# Substitutions in a nanobody against a Massilia DUF600 protein

The target is a DUF600 domain-containing protein from unclassified Massilia, possibly just one domain of it.

Target sequence: MNQTMSEEFYQKIGSEALSWVEDYGGKMLVYAELDDGFIAASMVYESKTPGEATFKFCPSELQDVITSFWENWNKTAGNKTWKVLIYLINSDDFSIDLIYPDQIDPNETATDRRTRIFKSHFPSSRIDYSDPELDDDN

Starting nanobody, numbered sequentially along its chain: QVQLAESGGGLVQPGGSLRLSCSASGGTNSILSMGWYRQAPGKQRELVASIRLKIPEGTNYADSVKGRFTISRDNVEKRVYLEMNNLKPEDTAVYYCNAKILRLQYWGQGTQVTVSS

This is the structural model for those sequences.
């Protein structure tokens, strides 16, 4: 029962993430860190050009889906509250890793943890961190 | 929720041609592939043709239709087509549009294709 509801959220997160990318090469990682009343979510996806990847902050629509998953998870009896979601799409499928507070290095900042995780999953890619939304806000 | 609508089915003589169309609406930018399946009476639904929309680009065809059928897409509109040429009586079936997003599949209501003298 928990697995079926979680699978629905996993599918919804991936579908929402895919809807927000255009030049997509088949690999994407969504990183989200959550706490009560707080979400910081960003993503890296490969372009169709080999060795090129793009960083962007997650749109509010994707953040809302992830927040709904986190809240629903916390209301389910027996579930331990996780802090970080790592959501990987590879070709036609996805995988999930949930990181709990006791697995977090207290000497690592959230920004450094996110950067390390992106680089570990995209070791052969140059990640473009220039934010096109900032360029569009002129 | 993706919704699919087929059109273009009908009755045609052997050797004739038909063009099926499938339009997609609702959340379509996340669709990874679309395709056509068919089901004849007493048989299981089978893949006819598929086309990848997001990546990697490519088409796939059942052996029984290679060289006779062509799947294509409209880059501007959210639509795929199946051009069916040199139709044979064994092509008679209900044809279903299919779309895939990760682990989910979406199906149209089906359109009848009948190849008969």
């Amino acid at each position: 029962m928990n697995q079926t509801m979680s699978e629905e959220f996993y599918q919804k997160i991936g579908s929402e993430a895919l809807s927000w990318v255009e030049d997509y090469g088949g690999k994407m990682l969504v990183y989200a860190e959550l706490d009560d009343g707080f979400i910081a979510a960003s993503m890296v996806y490969e372009s169709k050009t080999p060795g090129e990847a793009t960083f962007k902050f997650c749109p509010s629509e994707l953040q809302d889906v992830i927040t709904s998953f986190w809240e629903n998870w916390n209301k389910t009896a027996g579930n331990k509250t996780w802090k970080v979601l790592i959501y990987l799409i590879n070709s036609d499928d996805f995988s999930i890793d949930l990181i709990y507070p006791d697995q977090i290095d207290p000497n690592e900042t959230a920004t450094d943890r996110r950067t390390r995780i992106f680089k570990s999953h995209f070791p052969s890619s140059r990640i473009d961190y220039s934010d096109p939304e900032l360029d569009d806000d002129n | 929720q993706v919704q699919l609508a087929e059109s273009g089915g009908g009755l045609v003589q052997p050797g004739g041609s038909l063009r099926l169309s499938c339009s997609a609406s609702g959340g379509t930018n996340s669709i990874l592939s679309m395709g056509w399946y068919r089901q004849a009476p007493g048989k299981q639904r089978e893949l006819v043709a598929s086309i990848r929309l997001k990546i990697p680009e490519g088409t796939n065809y059942a052996d029984s239709v290679k060289g006779r059928f062509t799947i294509s897409r409209d880059n501007v509109e959210k639509r795929v087509y199946l051009e069916m040429n040199n139709l044979k009586p064994e092509d008679t079936a209900v044809y279903y549009c299919n779309a895939k997003i990760l682990r989910l599949q979406y199906w149209g209501q089906g359109t009848q294709v009948t190849v008969s003298s």

Every structure and outcome here is computed, and none has been measured.

## 1. L102I

What happens when a leucine in the binder's CDR3 becomes its isomer, isoleucine?

Prediction: The candidate ranks far lower than the baseline, the best design so far, which at this point is the starting nanobody. L102 nestles among target G14, L18, I89, D93 and F94, whereas the variant finds no reliable placement. Isoleucine is just as hydrophobic but branches nearer the backbone, so this patch probably selects for shape.

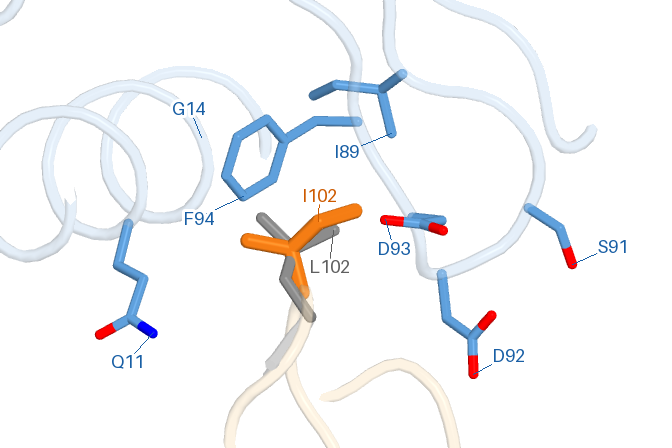
Close-up of L102I with target G14, I89 and F94, showing the old side chain in gray, the new one in orange and target residues in blue. Dashes in these pictures mark polar contacts in a single prediction; a bond that most other predictions lack is treated as absent in the text.

## 2. R52Q+K54F

How does the binder fare when two positive charges leave CDR2?

Prediction: It ranks far lower. In the baseline, R52 forms a salt bridge with target D92, while K54 lies against target Y24 and hydrogen-bonds to the backbone of V21. Glutamine cannot form a salt bridge, and a phenylalanine side chain cannot donate a hydrogen bond. The model cannot dock the variant convincingly, and either substitution could be responsible.

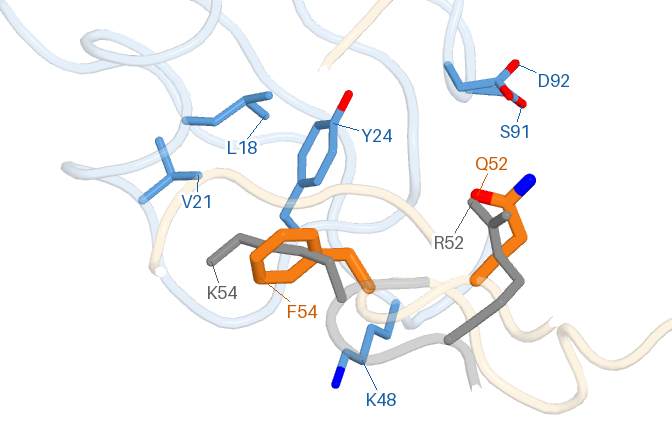
R52Q+K54F, shown with target V21, Y24 and D92.

## 3. L32K

What does a lysine do in place of this CDR1 leucine?

Prediction: This candidate ranks far below the baseline. Binder L32 makes a hydrophobic contact with target L18, and with lysine no dependable complex emerges. Burying a charge beside a leucine is a likely cost.

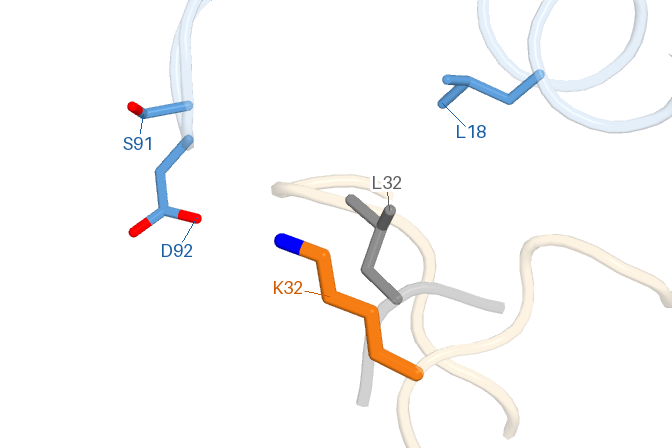
L32K beside target L18, S91 and D92.

## 4. R52N+I55Y

What follows if CDR2 trades an arginine for asparagine and an isoleucine for tyrosine?

Prediction: The pair ranks higher and becomes the baseline. The salt bridge to target D92 disappears, and N52 has no lasting contact with the target. Y55 keeps the isoleucine's contacts with target Y24 and G26, adds G25, and hydrogen-bonds to D92. Nearby, binder K54 gains a hydrogen bond to the target L18 backbone and a contact with V21, and binder P56 now meets target G25.

A flat ring suits a glycine-rich loop, and the tyrosine appears to take over as the partner of D92. Still, neither substitution is tested alone, so the credit belongs to the pair.

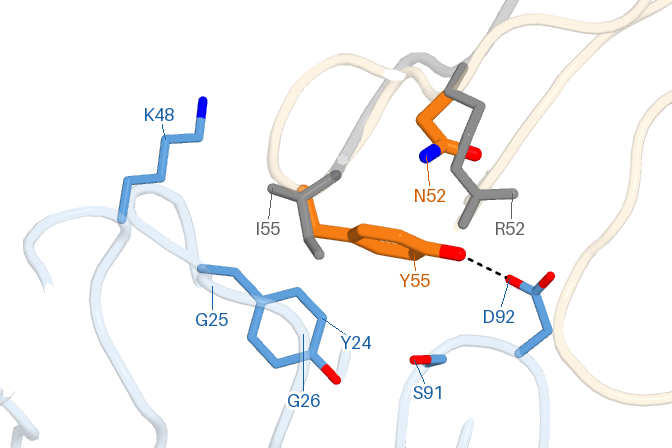
R52N+I55Y with target Y24, G25, G26 and D92.

## 5. L104V

How does shortening a CDR3 leucine to valine affect the design?

Prediction: The candidate ranks higher, so V104 is carried forward. Both side chains rest against target Q11, and elsewhere binder S30 gains a hydrogen bond to target S15. The smaller residue may let the binder seat a little differently, though the local contacts do not explain the gain.

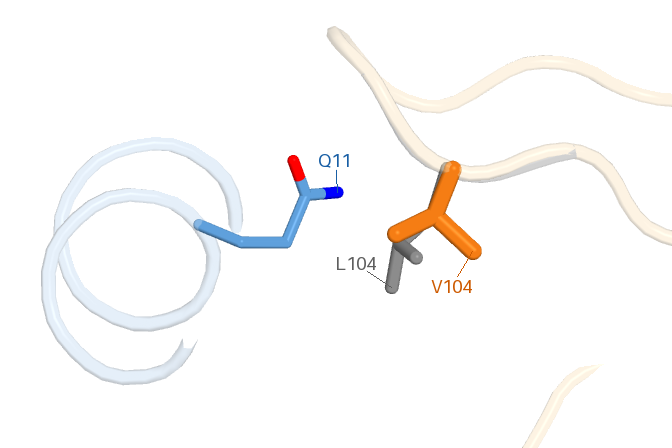
L104V next to target Q11.

## 6. Y55F+I101L

What comes of two conservative substitutions, one in CDR2 and one in CDR3?

Prediction: Together they rank far lower. Binder Y55 covers target Y24, G25, G26 and S91, and phenylalanine lacks the hydroxyl that can bond to D92. Binder I101 touches target S15 and hydrogen-bonds through its backbone to Q11, an arrangement that leucine's different branching might disturb. The variant's position on the target is uncertain, and the two effects cannot be separated.

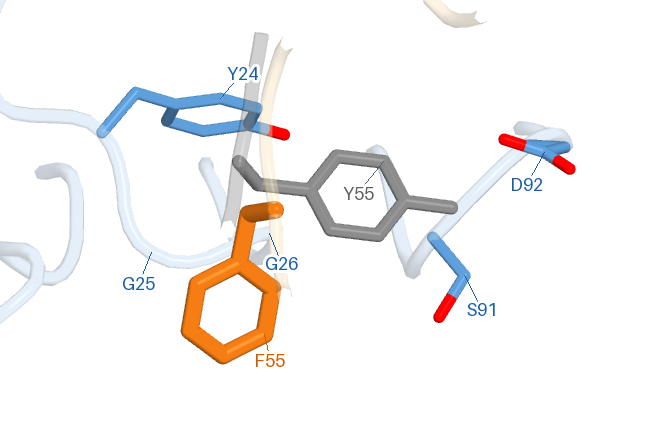
Y55F from Y55F+I101L, overlaid on the baseline pose with target Y24, G25, G26 and D92.

## 7. P56A

What if the proline in CDR2 becomes alanine?

Prediction: A56 ranks higher and joins the baseline. P56 touches target G25 and K48, while alanine makes no persistent contact, and binder K54 also stops resting against target V21. The contacts therefore do not account for the result. One possibility is that removing proline's backbone constraint lets the loop adopt a more comfortable shape.

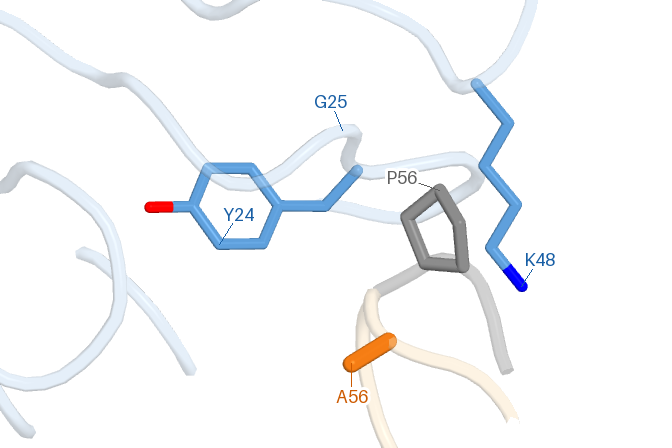
P56A near target Y24, G25 and K48.

## 8. K54H

Where does a histidine at CDR2 position 54 leave the design?

Prediction: It ranks far lower, and the lysine stays. Binder K54 runs along target Y24 and hydrogen-bonds to the backbones of L18 and V21, while the histidine variant has no well-defined docking. Lysine's long chain and charged tip suit backbone carbonyls near the end of a helix, which a shorter, mostly neutral ring probably cannot engage as well. This also makes K54F a plausible contributor to the result for candidate 2.

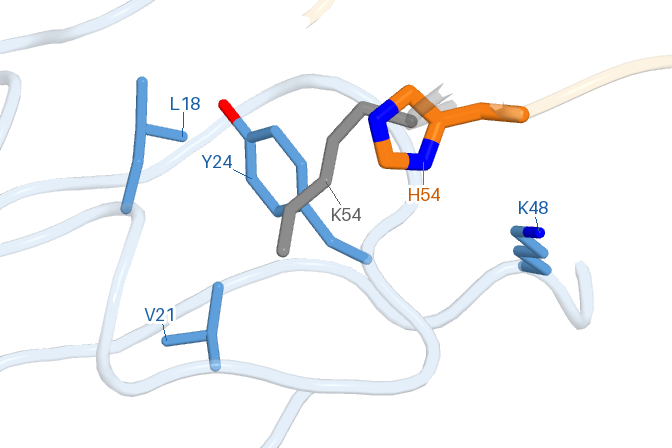
K54H overlaid on the baseline pose, with target L18, V21 and Y24.

## 9. I101S+L102V

What is the effect of shrinking two neighboring CDR3 side chains?

Prediction: The double substitution ranks far below the baseline. Serine offers less surface to target S15 than I101 does, and valine has less reach than L102 toward target L18, I89 and F94. No trustworthy complex is predicted. The valine result echoes L102I, since both residues branch close to the backbone, but I101S may contribute too.

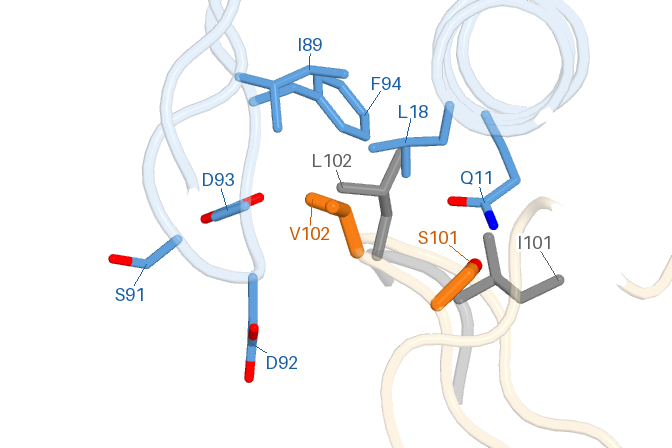
I101S+L102V overlaid on the baseline pose, with target Q11, L18, I89 and F94.

## 10. V104H

How does histidine compare with valine at CDR3 position 104?

Prediction: Histidine ranks far lower. Binder V104 contacts only target Q11, yet replacing it leaves the binder without a clear placement. The ring is both larger and more polar, and either property could matter.

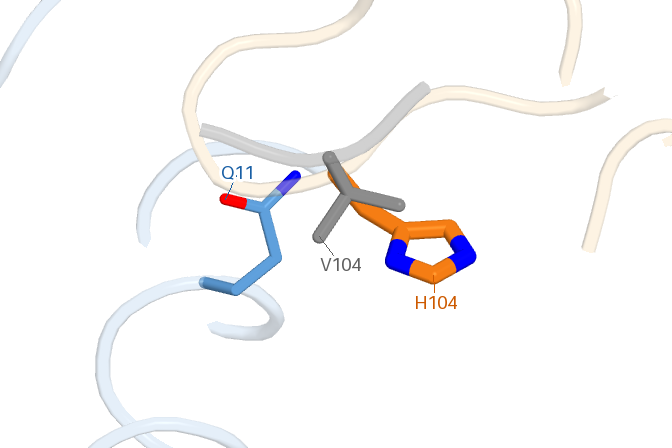
V104H overlaid on the baseline pose beside target Q11.

## 11. S30F

What happens when a CDR1 serine becomes phenylalanine?

Prediction: The candidate ranks far lower. Binder S30 touches target S15 and hydrogen-bonds to the backbones of S15 and S19. F30 still docks, against S15 and L18, but without those bonds. Binder N29 also loses its hydrogen bond to target E22, and binder I101 loses touch with S15. These wider losses suggest that the ring wedges the binder away from the helix.

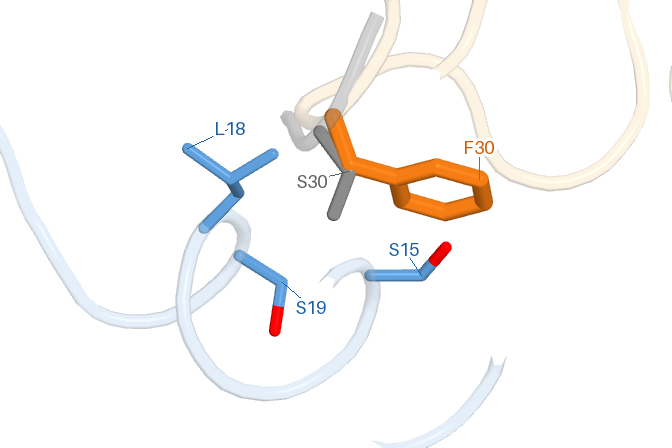
S30F with target S15, L18 and S19.

## 12. V104Q

What about glutamine at binder position 104?

Prediction: Q104 ranks far lower than the baseline. Two glutamines can hydrogen-bond in principle, but here the valine's contact with target Q11 gives way to an unresolved binding mode. As with histidine, added size or polarity may be the cause.

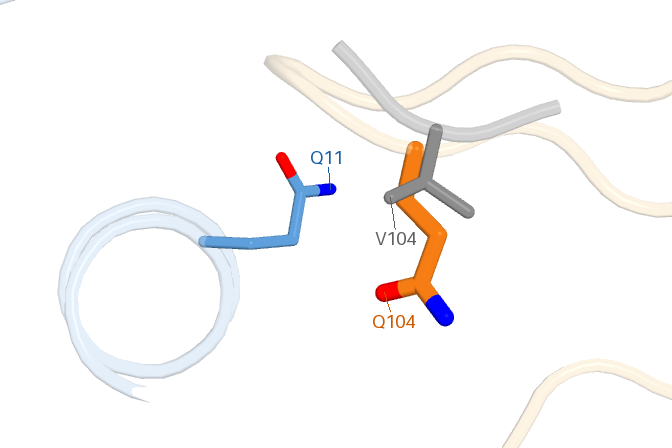
V104Q overlaid on the baseline pose next to target Q11.

## 13. V104T

And what does threonine, nearly the same shape as valine, do there?

Prediction: It also ranks far lower. A hydroxyl replaces one methyl of the side chain beside target Q11, and the model can no longer place the binder reliably. Size cannot easily explain this. Since leucine and valine both dock while histidine, glutamine and threonine do not, the position seems to need a nonpolar side chain.

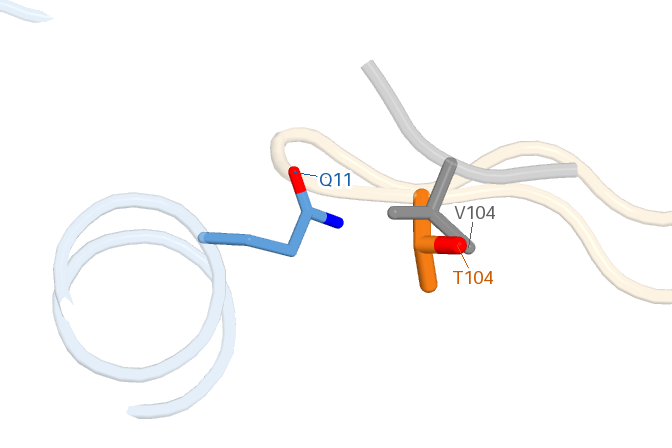
V104T overlaid on the baseline pose, with target Q11.

## 14. L102E

How does the design respond to glutamate at CDR3 position 102?

Prediction: The candidate ranks far lower, with no credible docked arrangement. Glutamate would put a negative charge where binder L102 meets hydrophobic target L18, I89 and F94, and close to acidic D93. Taken with L102I, this suggests that the site needs both leucine's shape and its nonpolar character.

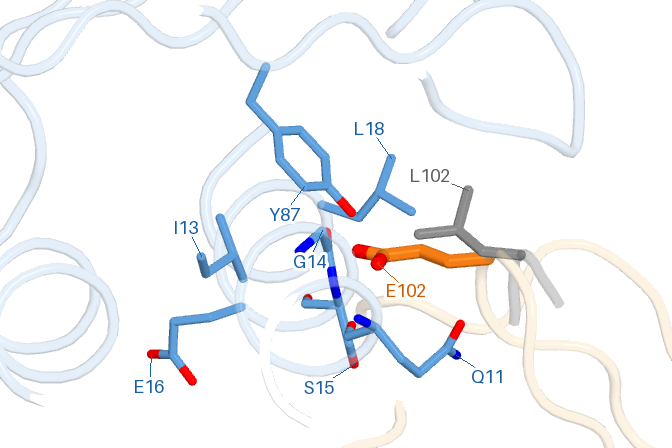
L102E overlaid on the baseline pose, with target G14, L18 and Y87.

## 15. S30A

What changes when the serine at CDR1 position 30 loses its hydroxyl?

Prediction: The candidate ranks about level with the baseline, which keeps S30. Alanine gives up the hydrogen bonds to the target backbone but sits against S15, L18 and S19. Those bonds appear replaceable by a snug fit, which points to bulk as the main problem with phenylalanine.

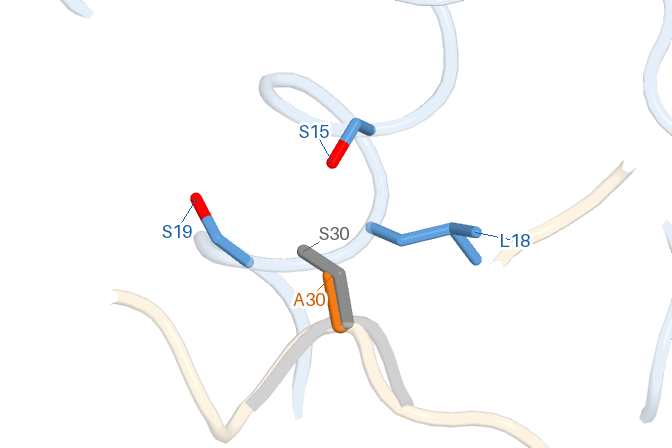
S30A alongside target S15, L18 and S19.

## 16. S30D

What does aspartate do at the same binder position?

Prediction: D30 ranks lower, though the drop is smaller than with F30. It touches target S15 and S19 but loses the serine's hydrogen bonds. A carboxylate cannot donate to backbone carbonyls and is costly to strip of water, which may explain why it fares worse than alanine.

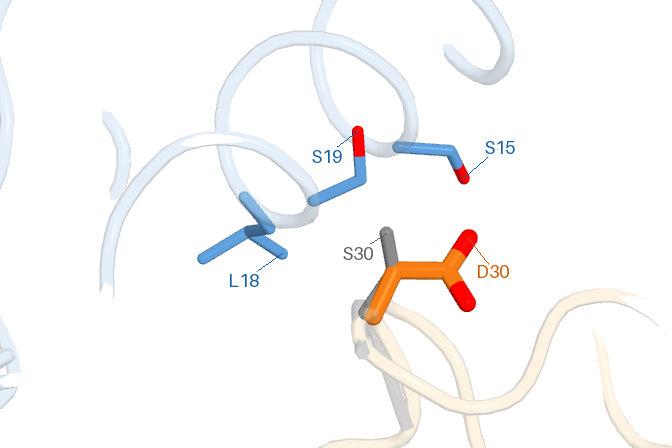
S30D facing target S15, L18 and S19.

## What the predictions favor

The best design is candidate 7, carrying R52N+I55Y+P56A+L104V. It ranks far higher than the starting nanobody, and its interface is predicted with confidence.

Final sequence: QVQLAESGGGLVQPGGSLRLSCSASGGTNSILSMGWYRQAPGKQRELVASINLKYAEGTNYADSVKGRFTISRDNVEKRVYLEMNNLKPEDTAVYYCNAKILRVQYWGQGTQVTVSS

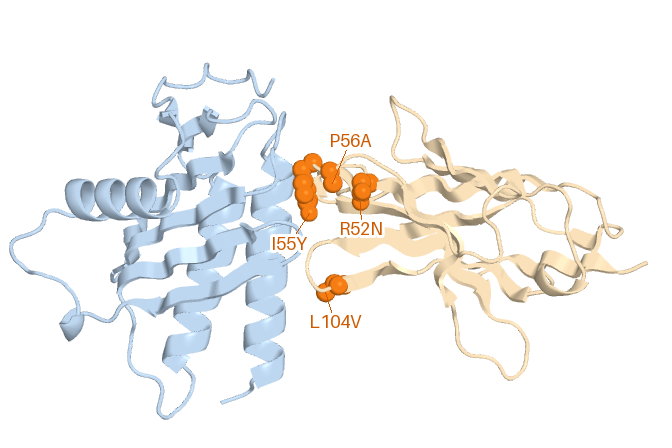
The final complex, with the target in pale blue, the binder in pale orange and side chains that differ from the start as orange spheres.

The predictions favor a hydrophobic center, with binder L102 in the patch around target L18, I89 and F94, and binder L32 against L18. Position 104 does best with valine beside target Q11. Binder I101 and R103 hydrogen-bond to Q11 through their backbones, and R103 also forms a salt bridge with target D93. However, R103 is never varied, and I101 changes only in pairs.

In CDR2, the favored arrangement has K54 reaching the target backbone at L18 and V21, and Y55 covering the target loop from Y24 to G26 while bonding to D92. With that tyrosine present, position 52 needs no salt bridge, and alanine is preferred to proline at 56. In CDR1, the unvaried N29 bonds to target S19 and E22, and position 30 suits a small, neutral serine or alanine.

The choices to avoid in these models are isoleucine or glutamate at binder position 102, lysine at 32, histidine at 54, polar side chains at 104, and bulk or negative charge at 30.